# Fitting a nanobody to the strands and loops of an AP2/ERF domain protein

A surface of β-strands and loops, with charged, polar and hydrophobic groups side by side, poses a problem of compensation. Covering hydrophobic groups is favorable, but polar groups that lose their water need new partners. Here that surface belongs to an AP2/ERF domain-containing protein from a marine sediment metagenome, and the binder is a 119-residue nanobody.

Target sequence: MYPKWRKHTDRRLPYWRLKVGHFIAEVLDETSDGGKYSGCVYLSNNKIGFTVWHTQKAHRTARQAKVAAFLAIRQECQGVLTLTDHMDTRYY

Starting nanobody: QVQLQESGGGLVQAGGSLRLSCAASGIIVSYNPMAWYRQTPGKQRERIAIIFNNGDILYVDSVKGRFTISRDDAKNTMYLQMNSLIPEDTAVYYCNLRRSTDERLEEFWGRGTQVTVSS

Folding the sequences together gives this model.
Amino acid sequence: MYPKWRKHTDRRLPYWRLKVGHFIAEVLDETSDGGKYSGCVYLSNNKIGFTVWHTQKAHRTARQAKVAAFLAIRQECQGVLTLTDHMDTRYY
Amino acid sequence: QVQLQESGGGLVQAGGSLRLSCAASGIIVSYNPMAWYRQTPGKQRERIAIIFNNGDILYVDSVKGRFTISRDDAKNTMYLQMNSLIPEDTAVYYCNLRRSTDERLEEFWGRGTQVTVSS
């Protein structure tokens, strides 16, 4: 099943969420606060999340922020794959 | 119950300094992004500084080099050191905490503290 962005409007700022395993990406529409669109990625264990990435600059569109957050998840996952590719499990 | 309480606001001369505090209860500050916002009457609320749970910090350009956000995990408190204050910094300053759960984004606010910078 392919993860999908889900929009939420039940809070002061509209936002979008994407769940990929234990990663949660969020994009906030901060335009009512005089900003633009920002993104964060959290690592979650079903109770709390820890920020592992956030945008270093505001994006002009929600789509740009979503793409940036998605790529950040991919980069985190690729880093793990790269590390485990070098492990020789015959010794552990 | 999550509560955020700001303190340290007041009247100060231009060029002066103030330190704002935001004490949190019912939630751990080091686990969640926290931010300072400010608002003048008739204008939109502006996020001026944010500290993420990994310690990364972002500022808006108008306060860079003058304001410093920090937190003290032992006291469960966030701070804003405001130096080289100018009359344009006059505003109500709000403490904000964002908590992402598996279900939703939650947002918590303090009541605000007034900062007035006289020329």
């Amino acid at each position: 099943m392919y993860p999908k962005w889900r929009k939420h409007t039940d809070r002061r700022l509209p936002y979008w969420r994407l769940k990929v395993g234990h990663f949660i990406a969020e994009v906030l529409d901060e335009t009512s606060d005089g900003g633009k669109y920002s993104g964060c990625v959290y690592l979650s264990n079903n109770k709390i999340g820890f920020t592992v990435w956030h945008t270093q600059k505001a994006h002009r569109t929600a789509r740009q922020a979503k793409v940036a957050a998605f790529l950040a998840i991919r980069q985190e996952c690729q880093g793990v794959l790269t590390l485990t590719d070098h492990m020789d499990t015959r010794y552990y | 119950q999550v509560q955020l309480q700001e303190s340290g606001g007041g009247l100060v001369q231009a060029g002066g300094s103030l330190r704002l505090s935001c004490a949190a209860s019912g939630i751990i500050v080091s686990y969640n992004p926290m931010a300072w916002y400010r608002q003048t009457p008739g204008k939109q609320r502006e996020r001026i500084a944010i500290i993420f749970n990994n310690g990364d910090i972002l500022y808006v350009d108008s306060v860079k080099g003058r304001f410093t956000i920090s937190r003290d995990d032992a006291k469960n408190t966030m701070y804003l050191q405001m130096n080289s204050l100018i009359p344009e910094d006059t505003a109500v300053y709000y403490c904000n905490l964002r908590r992402s759960t598996d279900e939703r984004l939650e947002e918590f606010w303090g009541r605000g503290t007034q900062v007035t910078v006289s020329s």

Every complex described here is a computed model, and every binding outcome is a prediction rather than a measurement. Numbering is sequential along each chain and follows no antibody scheme. Each design makes one substitution in the template, the best nanobody so far, whose three binding loops are CDR1, CDR2 and CDR3.

## D102W

Following D102W, the complex shows essentially unchanged predicted binding, and the starting design remains the template. In CDR3, Asp102 hydrogen-bonds to target Ser44 and the Asn46 backbone. Tryptophan instead lies against target Lys19 and Ile24, while its backbone keeps a bond to Arg17 and adds Lys19 and Ser44. These gains may offset the losses, which include binder Leu105's bond to target Tyr15.

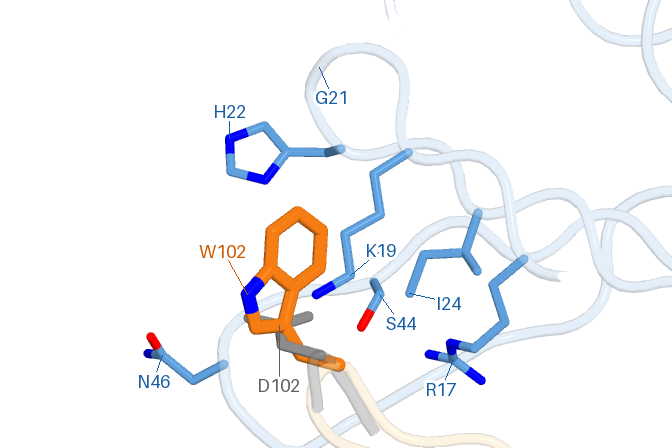
D102W near target Arg17, Lys19, Ile24, Ser44 and Asn46, with the old side chain gray, the new one orange and target residues blue. Each close-up shows one of several predicted models, with close polar atoms joined by dashes; a bond that most other predictions lack is treated as absent in the text.

## N54Y

Relative to the template, N54Y makes the predicted interaction weaker. Asn54 in CDR2 has no consistent target contact here, and the tyrosine variant cannot be placed reliably, so the contacts leave the loss unexplained.

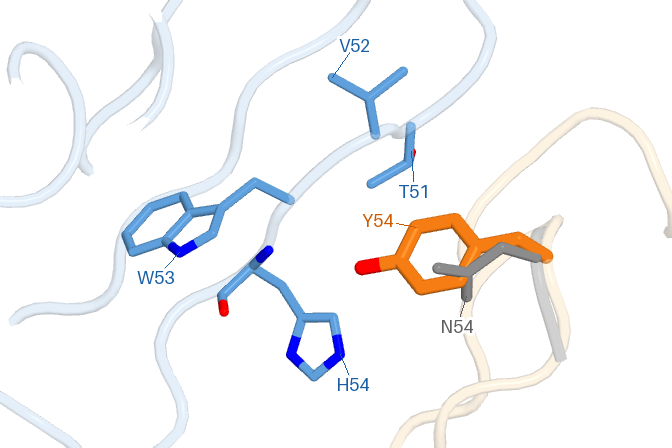
N54Y beside target Thr51, Val52, Trp53 and His54.

## E103D

With E103D, the complex is expected to form about as readily as before. Both acids only graze target Arg17, so shortening this CDR3 side chain probably disturbs little.

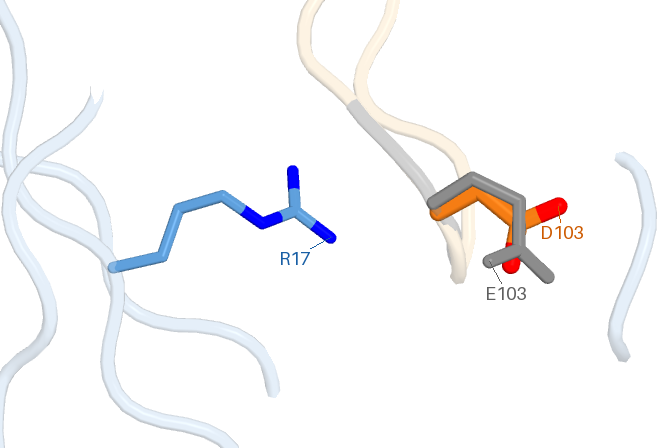
E103D beside target Arg17.

## P33N

The effect of P33N on predicted binding is a large improvement, and this design becomes the template. Pro33 in CDR1 scarcely reaches target Tyr42 and Thr51, whereas asparagine hydrogen-bonds to both. Its amide can donate and accept hydrogen bonds, which likely suits these strand hydroxyls better than proline's nonpolar ring. Nearby, binder Phe52 replaces Asn53 in packing against target Thr51.

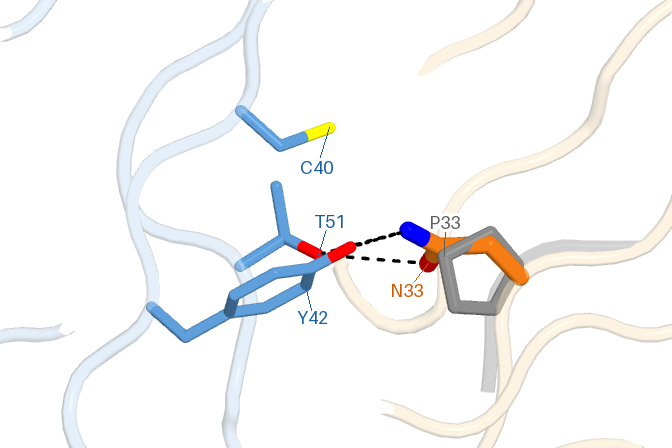
P33N with target Cys40, Tyr42 and Thr51.

## F52A

Following F52A, the modelled complex shows severely impaired binding. The Phe52 ring in CDR2 covers target Cys40, Thr51 and His54. The alanine variant has no dependable pose, plausibly because a methyl group cannot span that patch.

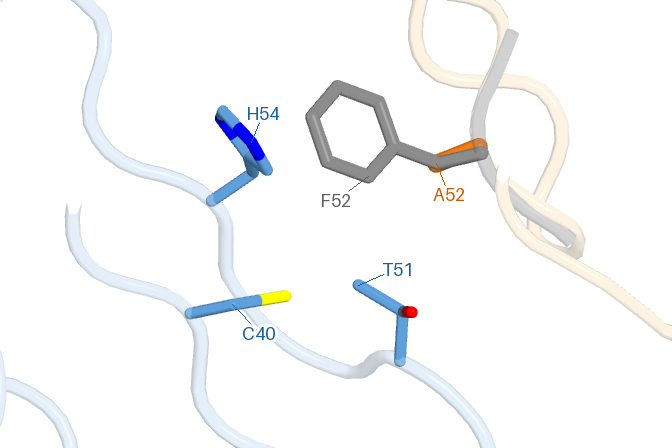
F52A with target Cys40, Thr51 and His54.

## E107R

Relative to the template, E107R makes the predicted interaction stronger, and it is carried forward alongside P33N. This CDR3 position trades a salt bridge with target Arg12 for a hydrogen bond to the target's Leu13 backbone. Framework contacts shift too, with binder Glu46 now engaging target Thr31 and Asp33, so the benefit may not be wholly local. A salt bridge in a model is not necessarily worth keeping.

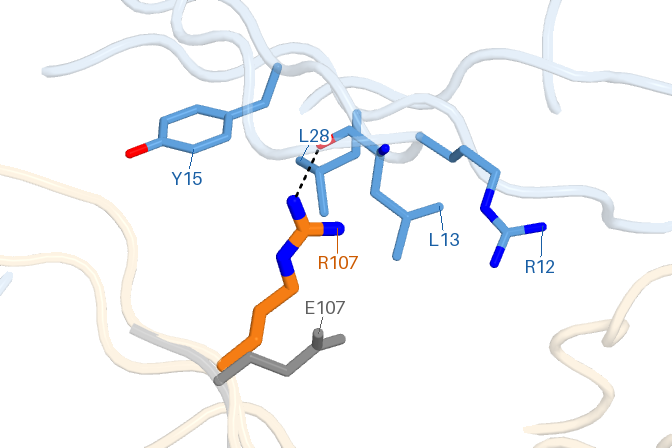
E107R among target Arg12, Leu13, Tyr15 and Leu28.

## D102E

With D102E, the complex is expected to form about as readily, so the template keeps aspartate. The longer glutamate gains a salt bridge to target Lys19 and retains the bond to Ser44, but no longer rests on Asn46. The exchange appears to be even.

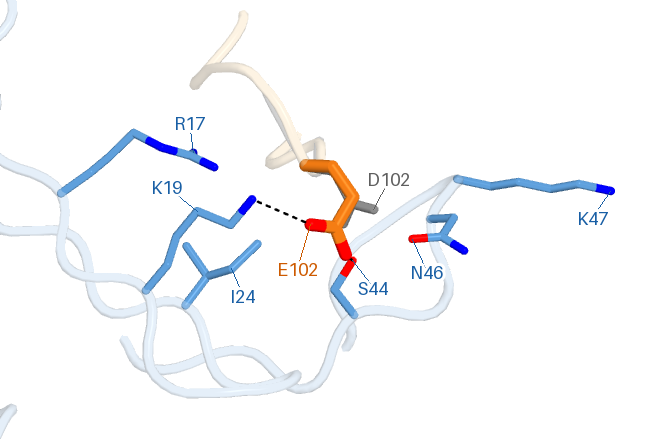
D102E among target Arg17, Lys19, Ser44 and Asn46.

## N53R

The effect of N53R on predicted binding is a large reduction. Asn53 in CDR2 hydrogen-bonds to the target backbone at Gly49 and Thr51, bonds to the Thr51 hydroxyl and lies against Phe50. Arginine merely rests on target Gly49, and binder Asn33 and Phe52 also lose contact with target Thr51. A short amide seems to fit this strand where a long, charged side chain cannot.

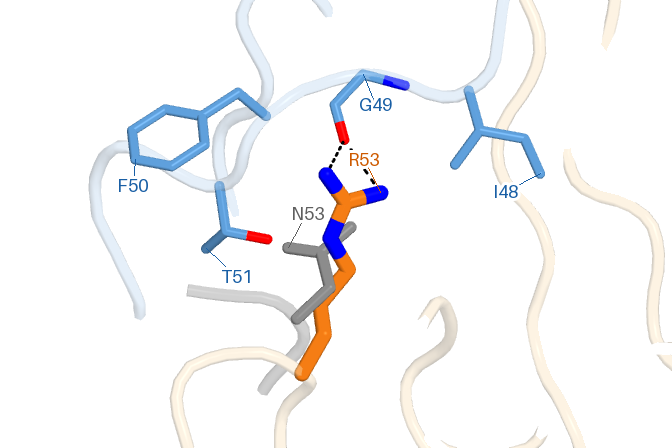
N53R along target Ile48, Gly49, Phe50 and Thr51.

## S100T

Following S100T, predicted binding is about the same, and serine stays. Both CDR3 residues hydrogen-bond to target Glu26, touch Tyr42 and pair backbone to backbone with Gly49. Threonine adds packing against target Ile24 and Glu26 without evident benefit, suggesting that the shared contacts matter more.

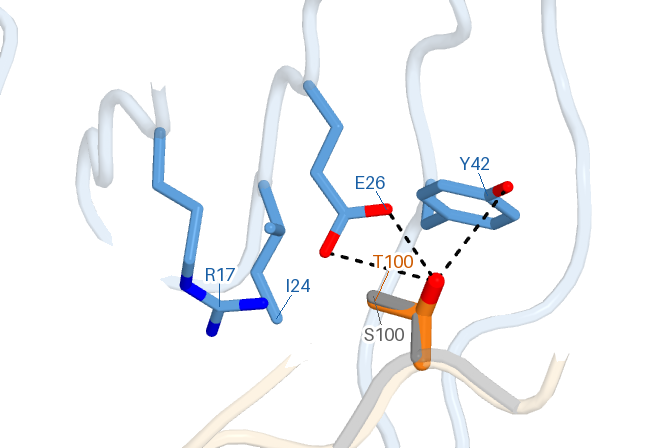
S100T with target Ile24, Glu26 and Tyr42.

## R104Y

Relative to the template, R104Y makes the modelled interaction neither clearly stronger nor weaker. Arg104 in CDR3 bonds to target Arg17 through its backbone, while tyrosine only brushes target Tyr15, Arg17 and Glu26. Neither side chain appears to contribute much.

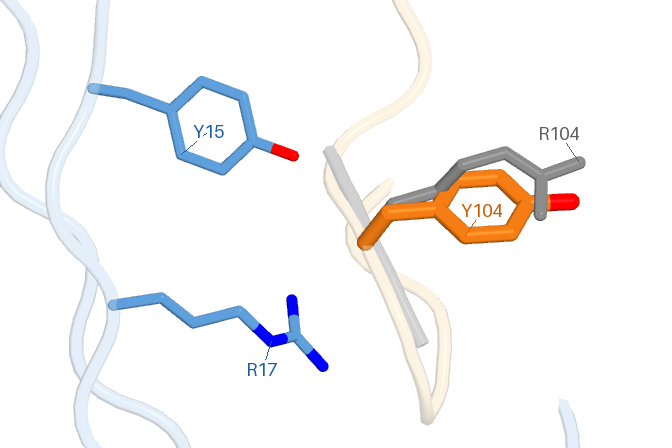
R104Y beside target Tyr15 and Arg17.

## N33G

If the binder takes on N33G, the complex is expected to form far less readily. Glycine removes the amide that bonds to target Tyr42 and Thr51, and it may also loosen CDR1. No reliable pose emerges, so this explanation rests on the template's contacts.

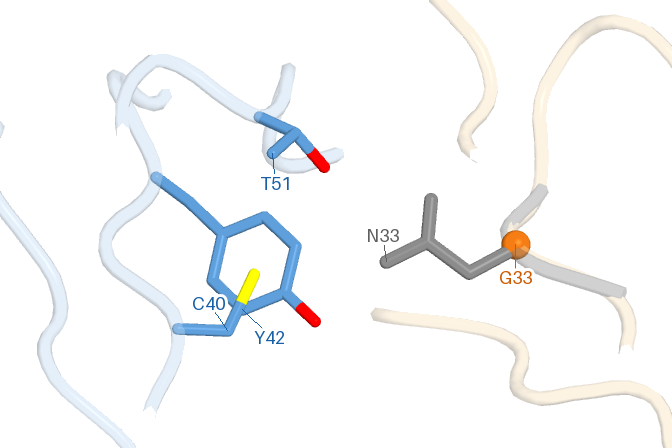
N33G laid onto the template's pose, with target Cys40, Tyr42 and Thr51.

## R104P

The effect of R104P is a steep fall in predicted binding. Proline touches target His8 but loses the backbone bond to Arg17, and framework contacts with target Thr31 and Asp33 change. Tyrosine also lacks that bond at little cost, so proline's restriction of CDR3 backbone shape is the likelier cause.

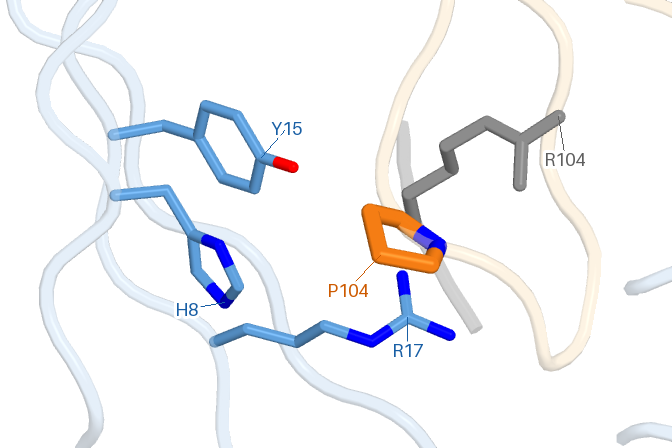
R104P with target His8, Tyr15 and Arg17.

## N33F

Following N33F, the complex shows greatly impaired predicted binding. Phenylalanine sits against target Cys40 and Tyr42 but cannot reproduce asparagine's hydrogen bonds to Tyr42 and Thr51. Hydrophobic bulk seems a poor replacement for a polar partner at these hydroxyls.

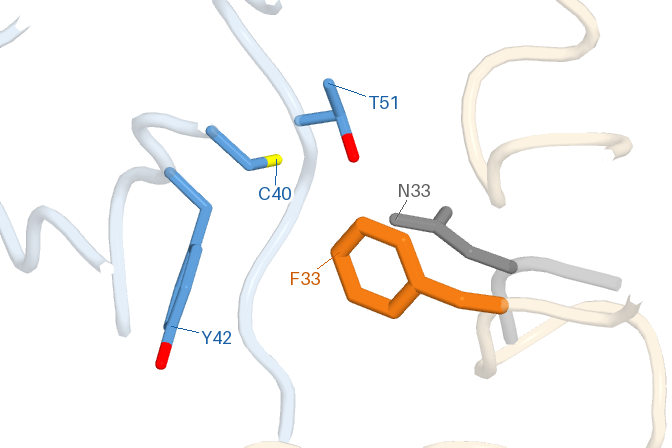
N33F with target Cys40, Tyr42 and Thr51.

## R107M

Compared with the template, R107M leaves the predicted interaction about as strong, and arginine stays. Methionine packs against target Leu13 instead of bonding to its backbone, and binder Tyr37 and Trp109 join it there. Positive charge thus seems unnecessary: the earlier gain may reflect removing glutamate or engaging target Leu13.

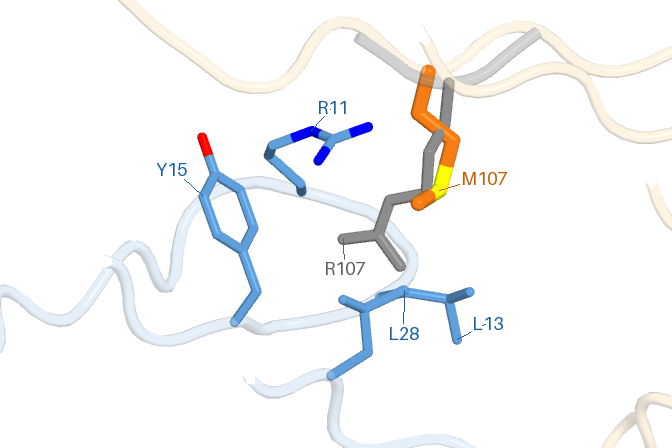
R107M among target Arg11, Leu13, Tyr15 and Leu28.

## R104K

With R104K, the complex is expected to form about as readily. Lysine preserves both the positive charge and the backbone bond to target Arg17. Binder Leu105 loses its backbone bond to target Tyr15 at no apparent cost.

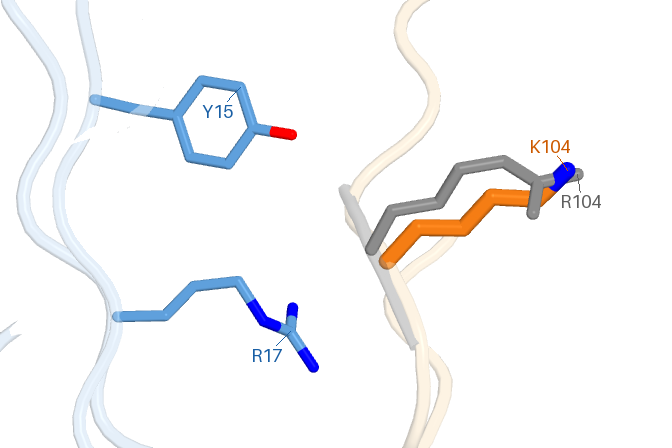
R104K beside target Tyr15 and Arg17.

## R104E

R104E has little effect on predicted binding, and the template is unchanged. The backbone bond to target Arg17 survives the charge reversal, which supports the view that side-chain charge hardly matters here.

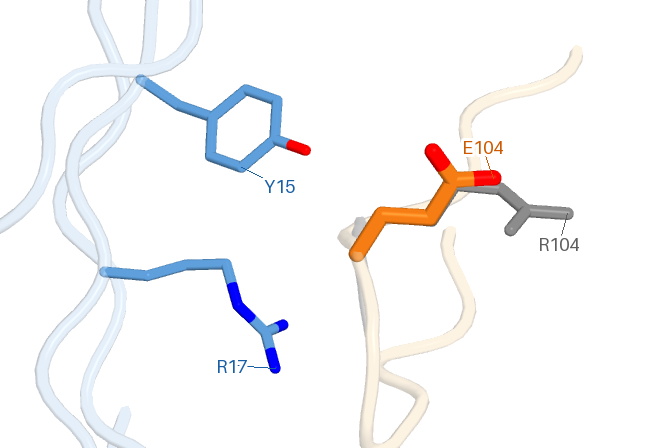
R104E beside target Tyr15 and Arg17.

## N54L

Following N54L, the modelled complex shows impaired binding. In the current template, Asn54 rests on target Thr51 and hydrogen-bonds to its backbone. Leucine contacts target Phe50 instead, and CDR3 loses backbone bonds to target Gly49 and Arg17. The missing amide bond may contribute, though it cannot explain the tyrosine result, where the template had no such bond.

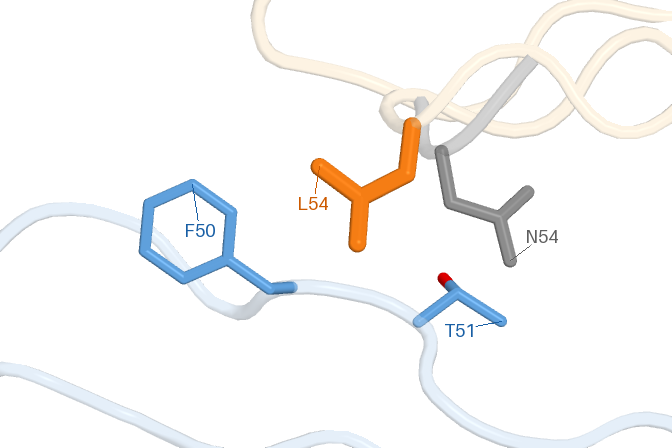
N54L beside target Phe50 and Thr51.

## L105V

Relative to the template, L105V makes the predicted interaction weaker. Leu105 in CDR3 lies across target Tyr15, Glu26 and Leu28. The shorter valine loses target Leu28 and the backbone bond to Tyr15. Since other designs shed that bond harmlessly, reduced reach is the more plausible cause.

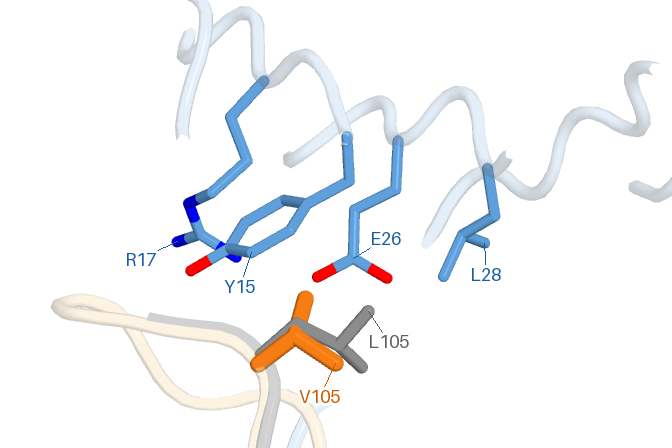
L105V with target Tyr15, Glu26 and Leu28.

## N33P

If the binder undergoes N33P, the complex is expected to form less readily. Restoring proline reduces the hydrogen bonds with target Tyr42 and Thr51 to glancing contact. The preference for asparagine therefore holds with binder Arg107 in place.

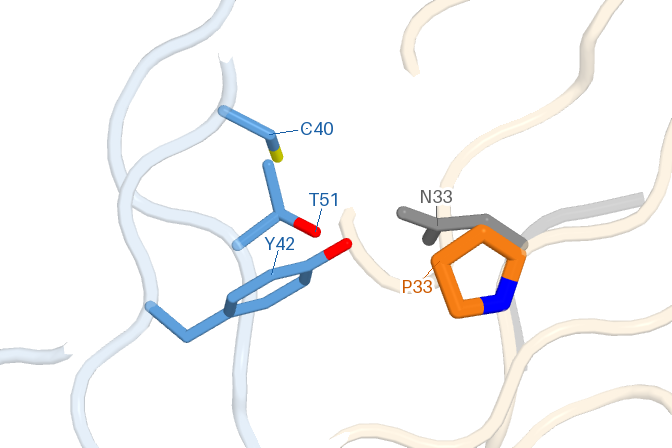
N33P with target Cys40, Tyr42 and Thr51.

## What the predictions favor

The best design carries P33N and E107R. It is predicted to bind far better than the starting nanobody, and its interface is modelled with confidence.

Best design: QVQLQESGGGLVQAGGSLRLSCAASGIIVSYNNMAWYRQTPGKQRERIAIIFNNGDILYVDSVKGRFTISRDDAKNTMYLQMNSLIPEDTAVYYCNLRRSTDERLERFWGRGTQVTVSS

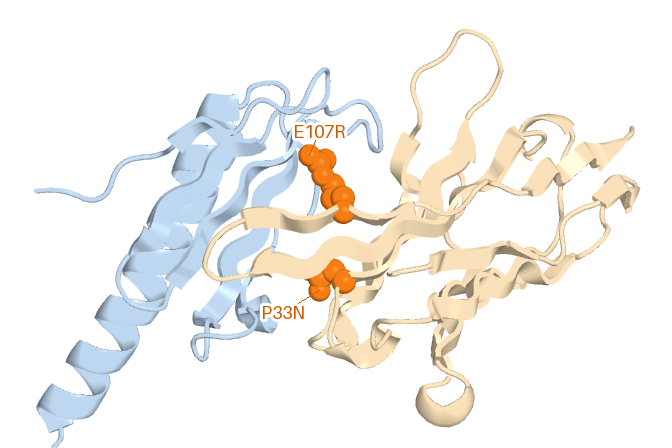
The whole complex, with the target pale blue, the binder pale orange and the side chains introduced by P33N and E107R as orange spheres.

The predictions favor compact amides facing the target's strands around Tyr42, Gly49 and Thr51. Binder Asn33 and Asn53 appear central, with Asn54 in support. Beside them, nonpolar side chains need enough reach: binder Phe52 to cover target Cys40, Thr51 and His54, and binder Leu105 to extend to target Leu28. At binder position 107, arginine or methionine near target Leu13 is preferred to glutamate.

Binder positions 100, 102 and 103 tolerate the substitutions tried, and 104 accepts either charge or an aromatic ring. The models argue against proline at 104, against proline, glycine or phenylalanine at 33, against arginine at 53, against tyrosine or leucine at 54, and against trimming Phe52 to alanine or Leu105 to valine.